Interviewer: Which surface does this nanobody cover on the Brevibacillus glycolipid-binding domain-containing protein?

The target is: MLPTNVIWKPTAGVGYEHLRIREGSNRIHVNSMVIGRLDDATLTRIQYEMVLDSNWVTREVSMGIMGEEGALHLSSDGKGNWTNETGEPISELFGCIDIDISCTPFTNTLPIRRLSYTQLEPQYIQVAYFSAHELTYRQVQQQYTLLESKGDSSVYRYLAGTFMENITVDSNGLVLIYPELFLREQL

The starting binder is: QVQLVESGGGLVQAGGSLRLSCAASESTVRIHSMGWFRQAPGPEREFVATITLSSGSTYYRNSVKGRFTISRDNAKNTVYLQMNNMKPEDTAVYYCAAEGVLGNQPLPGDLYWGQGTQVTVSS

Co-folded model of the target and the binder:
């Protein structure tokens, strides 16, 4: 059973994320507020929203900085074709299924739930990576490997470039521990 | 901005050993991980190994496991690649790379590169 509310905090410094999940019959709706230092100095409030299908494939994403003009709104057919808010194709994201949003560990759940894993066998993906602070996006290559499952939690190795961390998730694939970056609050 | 300086490349006979070093400049960006890529003749750099600086956790491409060891000296902002039992297919330009973390965010695409060092394994 998916939680309705999820809270994450950074392991150090000031910040907070409150994520809300609403399951419909055919869609999963996510709305979140992130407060933190998303660059080296500025305390920022980011709002993002997502719509996923029943297979956890991303269909819509929107994001913006509260109190500021400008926002991103992108749509996907779930088959690697992305369009902006006016319906124009975004060819640089072609082939991406999942997204990765810079300010949150939530999007790590997407490939974890969508793909099937054999222990110690990596899954290679390309994602639409979103810089929430800059409101920009680009394609990034990533690797996820299931390292272990242990009752109500699992550990996945995340690798992109040289960046590697072993992420602990709950039985729903929602992050419990992202070393050095995020910790889940118990409600 | 992070600058990376590799050293230790050269010519080695098959079965031999070589040790690469990569020193990182001091920076306001906190370096989270450092690693090595290599490029033989052809367009692609391939991943070799990485180390997370805080934990010391490592990851290796399968073809080098058991032969190569990555290690760190955090006091010197330096990582090392010890390459043992080298084979002709290990011949490449080896590039040091690093990724940082700014605030609480990973910085994908802020991958810093060294200039590369040639390693040649003769048969």

Designer: Mostly strands and loops around target G161 to E165, with CDR3 reaching toward target L38 and Y129. Numbering is sequential along each chain, not by an antibody scheme. All structures and effects on binding here are computed, not measured.

Interviewer: Hypothetically, would S33->R in CDR1 make binding worse or better?

Designer: Far worse, by prediction. The serine nestles against target T162, hydrogen-bonding to it and to the backbone of T162 and F163. With arginine, the binder cannot be placed reliably, perhaps for lack of room.

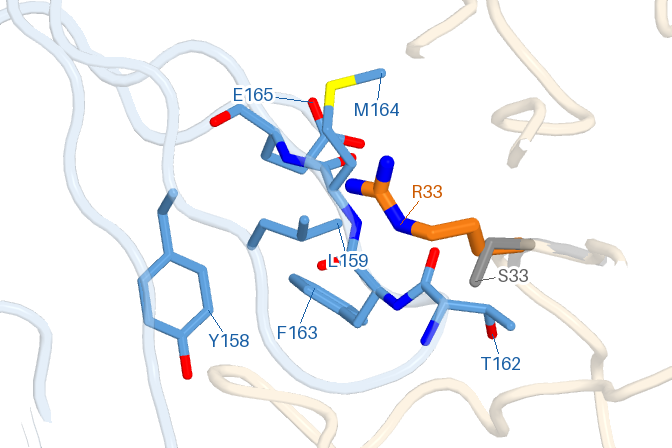
S33->R overlaid on the earlier pose near target T162 and F163, with the old side chain gray, the new orange and the target blue. These views use one predicted model apiece and draw its polar contacts as dashes; the text counts only contacts that most of the models share.

Interviewer: What verdict would you give S33->H?

Designer: Unfavourable; predicted binding drops sharply. Histidine lies along target T162 to E165 and bonds to E165 and the M164 backbone. But the serine's hydrogen bonds disappear, as do those from binder H32 and T52, suggesting that the ring disturbs its neighbours.

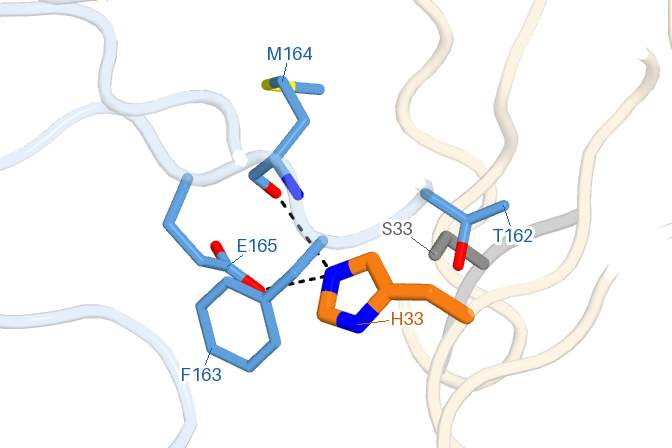
S33->H beside target T162 to E165.

Interviewer: Does R30->D + S33->E hurt or help?

Designer: It hurts badly in the model. Binder R30 only grazed target E180, whereas S33 held the T162 backbone. No dependable bound structure emerges, and the effects of the two acids cannot be separated.

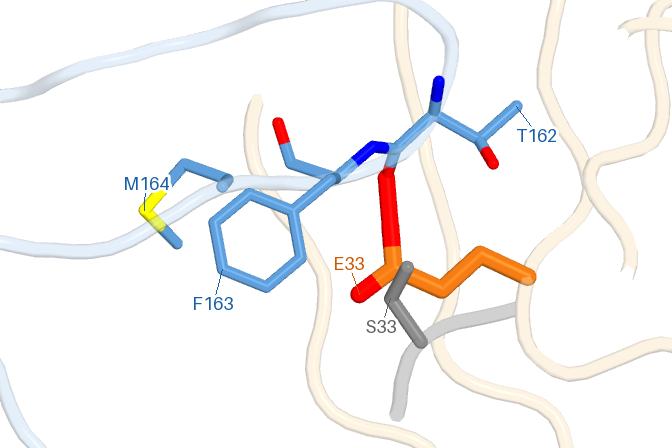
S33->E beside target T162, F163 and M164.

Interviewer: In what direction, if any, would Y59->N in CDR2 move binding?

Designer: Downward, by prediction. Tyrosine rests on target R157 and L159 and hydrogen-bonds to Q143. Asparagine instead bonds to R157 and touches M164, apparently a poor substitute for the broad ring and its hydroxyl.

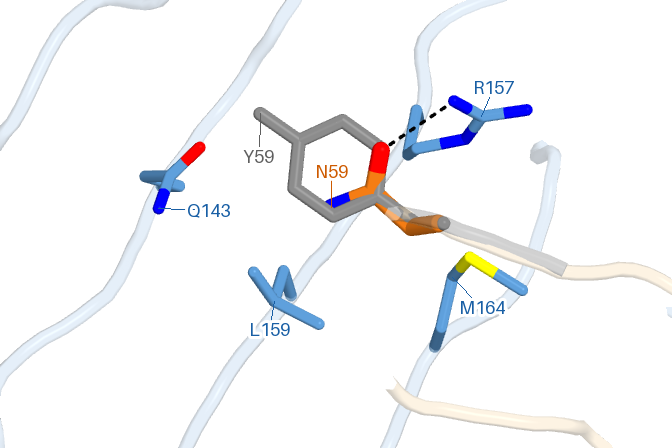
Y59->N among target Q143, R157, L159 and M164.

Interviewer: Would T50->W in CDR2 make binding worse or better?

Designer: Much worse, as computed. Tryptophan keeps threonine's packing and backbone bond at target T162, but binder S33 loses its hold on that residue. The bulky ring probably crowds it out.

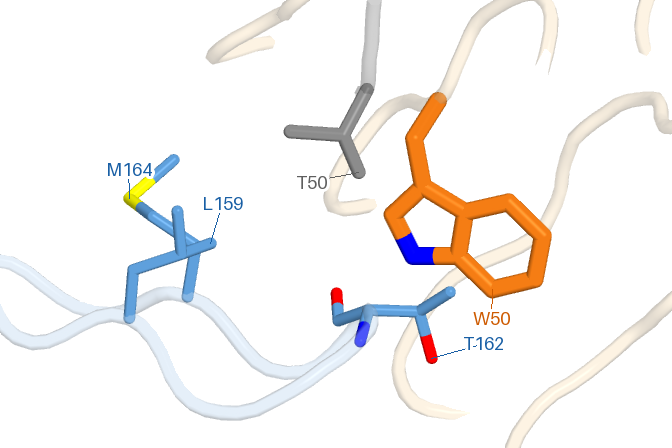
T50->W near target L159, T162 and M164.

Interviewer: Your verdict on V101->I in CDR3?

Designer: Favourable; predicted binding goes up. Valine hardly reaches target F163 and L181, while isoleucine settles against L181, its extra carbon plausibly filling a hydrophobic gap. Binder H32 also gains a hydrogen bond to target E180. This variant becomes the running best.

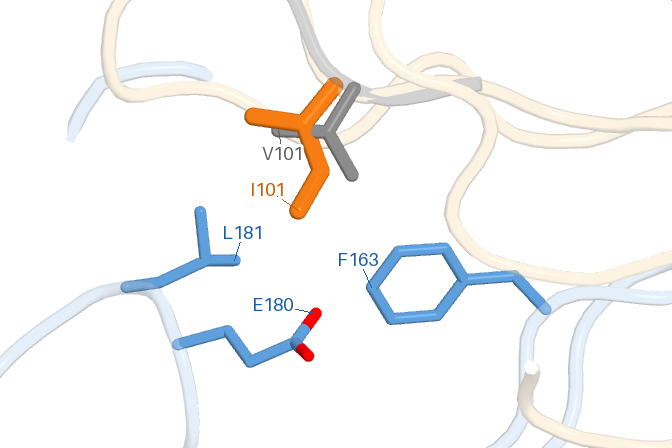
V101->I near target F163, E180 and L181.

Interviewer: Does S33->F + S54->R hurt or help?

Designer: It is predicted to hurt greatly. The serines that bonded to target T162, F163 and E180 give way to large side chains, and the binder's placement becomes uncertain. Crowding is plausible, but neither mutation is isolated.

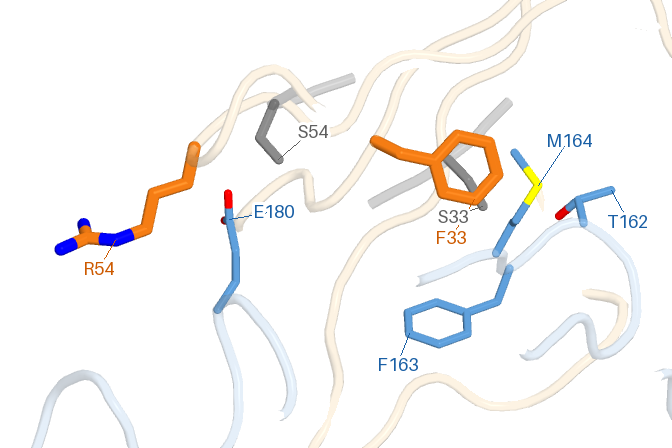
S33->F + S54->R near target T162, F163 and E180.

Interviewer: Which way would E99->N in CDR3 move binding?

Designer: In the model, it stays put. Asparagine preserves glutamate's bonds to the target T162 and F163 backbone and its packing against F163, so the charge seems dispensable. The running best keeps E99.

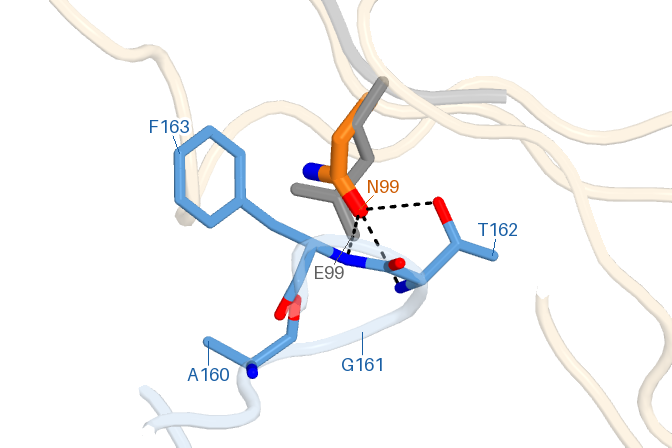
E99->N beside target A160 to F163.

Interviewer: Would T28->G + L102->I make binding worse or better?

Designer: Neither, by prediction, so the pair is dropped. Binder position 28 only skims target D40 either way, and isoleucine leans on target D39 as leucine did.

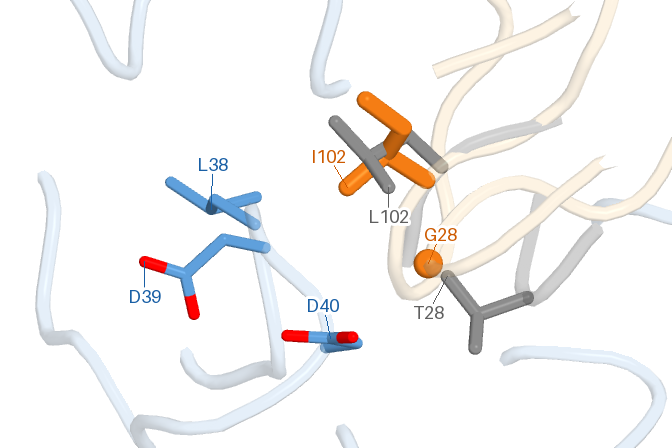
T28->G + L102->I near target L38, D39 and D40.

Interviewer: How would you judge T50->D + Y59->V?

Designer: Unfavourable; computed binding falls steeply, with no trustworthy arrangement of the complex. Aspartate may bury a charge where threonine met target T162 and M164, and valine lacks tyrosine's reach toward target Q143. Either could be responsible.

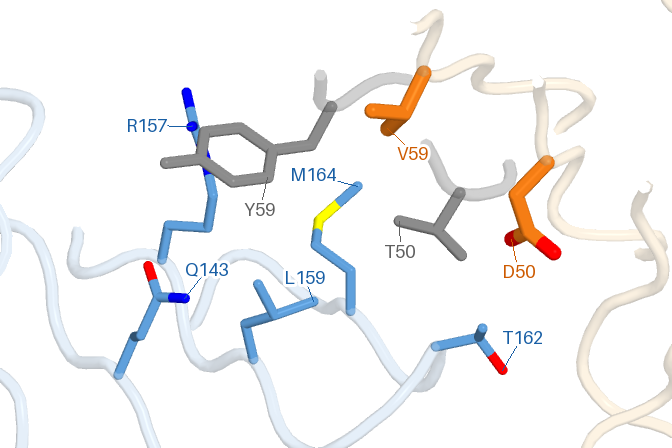
T50->D + Y59->V near target Q143, R157, T162 and M164.

Interviewer: Say whether G35->L + Y59->W hurts or helps.

Designer: It hurts predicted binding severely. Tryptophan still covers target R157 and L159 but loses the Q143 bond. Leucine, like glycine, scarcely meets target T162, yet binder S33 loses hydrogen bonds there. Added bulk at either position might shift the fit.

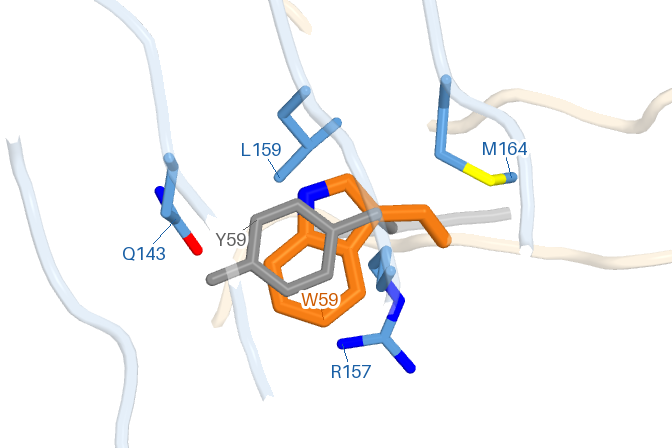
Y59->W among target Q143, R157, L159 and M164.

Interviewer: In what direction would G109->Y in CDR3 move binding?

Designer: No direction, as modelled. Glycine merely brushed target R138. Tyrosine packs against target Y129, R138, V140 and A160 and bonds to Q142 and Y158. However, binder P106 and P108 lose backbone hydrogen bonds, which may cancel the gain. Glycine stays.

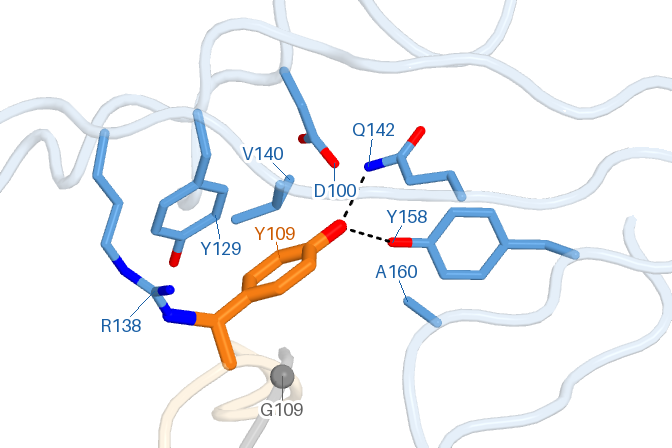
G109->Y among target Y129, R138, V140, Q142 and Y158.

Interviewer: Would S33->N + S54->P be worse or better for binding?

Designer: Neither, the prediction says. Asparagine bonds to the target backbone at T162 and M164, while proline trades serine's bond to target E180 for packing. A compact polar substitute seems tolerable at binder position 33, at least in this pairing. The running best retains both serines.

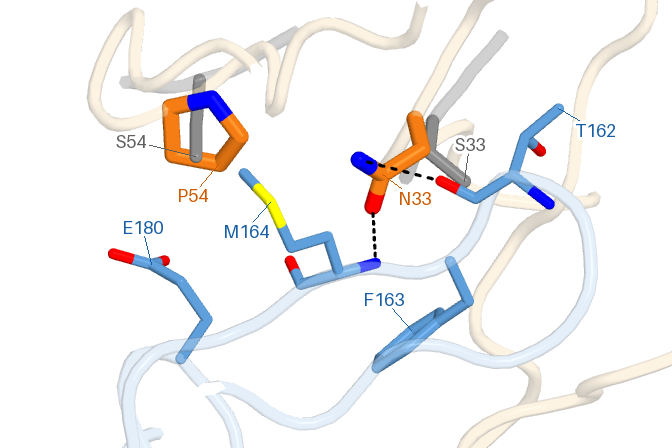
S33->N + S54->P near target T162, M164 and E180.

Interviewer: What is the verdict on P108->V in CDR3?

Designer: Favourable; modelled binding rises. Valine keeps proline's contact with target Y129 and its backbone bond to R138, and also reaches target F163. Better hydrophobic packing against these rings may explain it. The mutation joins V101->I in the running best.

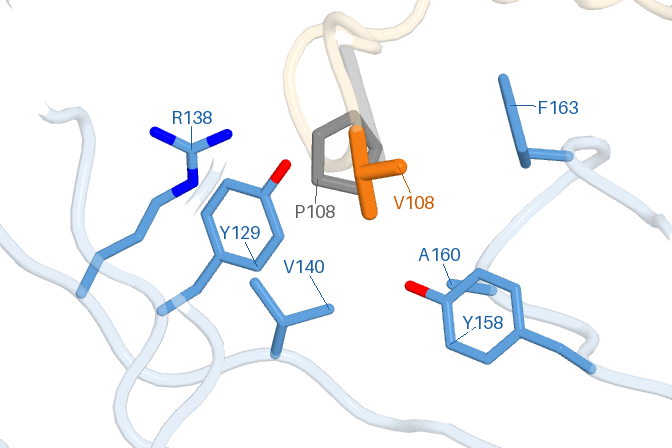
P108->V among target Y129, R138 and F163.

Interviewer: Does adding L102->I by itself hurt or help?

Designer: Neither, as computed. Both isomers rest against target D39, and a new bond from the binder G103 backbone to target D40 brings no evident benefit. Leucine stays.

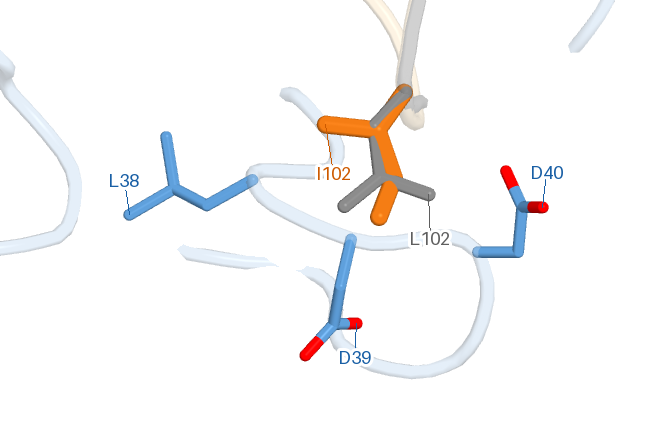
L102->I beside target L38, D39 and D40.

Interviewer: Which way would E99->N + P106->R move binding?

Designer: Upward, by prediction, and both are kept. Asparagine preserves glutamate's contacts. Proline lay against target F163 and L181; arginine forms a salt bridge with target D100, bonds to T107 and the I101 and T104 backbone, and runs along Y158, F163 and Y178. That suggests a pocket with aromatic walls and an acidic end, well suited to arginine. E99->N was neutral earlier, but P106->R never appears alone, so the gain belongs to the pair.

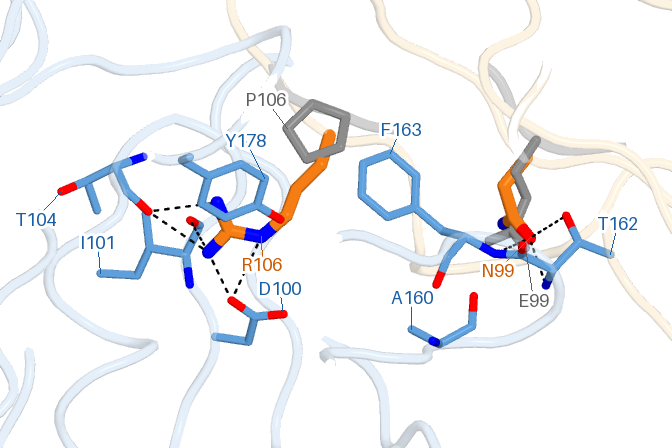
E99->N + P106->R among target D100, I101, T104, F163 and Y178.

Interviewer: Which design is best overall?

Designer: The one carrying E99->N + V101->I + P106->R + P108->V, all in CDR3. It is predicted to bind far better than the start, with a confidently modelled interface.

Its sequence is: QVQLVESGGGLVQAGGSLRLSCAASESTVRIHSMGWFRQAPGPEREFVATITLSSGSTYYRNSVKGRFTISRDNAKNTVYLQMNNMKPEDTAVYYCAANGILGNQRLVGDLYWGQGTQVTVSS

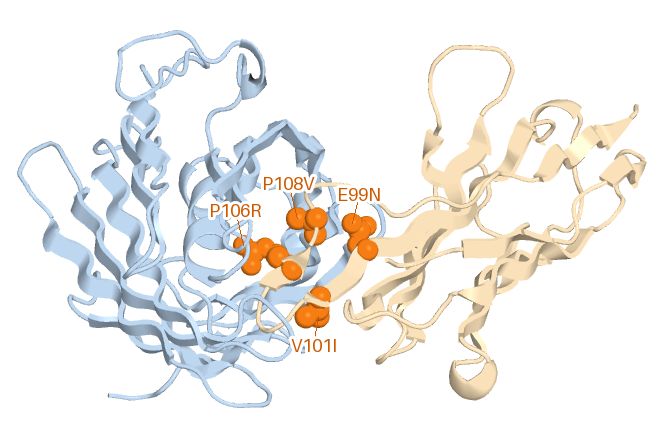
The final complex, with the target pale blue, the binder pale orange and the mutated side chains as orange spheres.

Interviewer: What does this target want from a binder?

Designer: The predictions favour compact polar side chains at binder positions 33 and 50, with asparagine or glutamate at 99, all hydrogen-bonding to the target backbone around T162. They favour tyrosine at binder 59, lying across target R157 and L159 and bonding to Q143.

In CDR3, they prefer branched hydrophobic side chains: isoleucine at 101 against target L181, and valine at 108 against target Y129 and F163. Alongside binder N99, they favour arginine at 106, reaching target D100.

They argue against large side chains at binder 33, tryptophan at 50 and shrinking Y59. Extra contacts tend to bring no predicted gain when they cost the hydrogen bonds around target T162.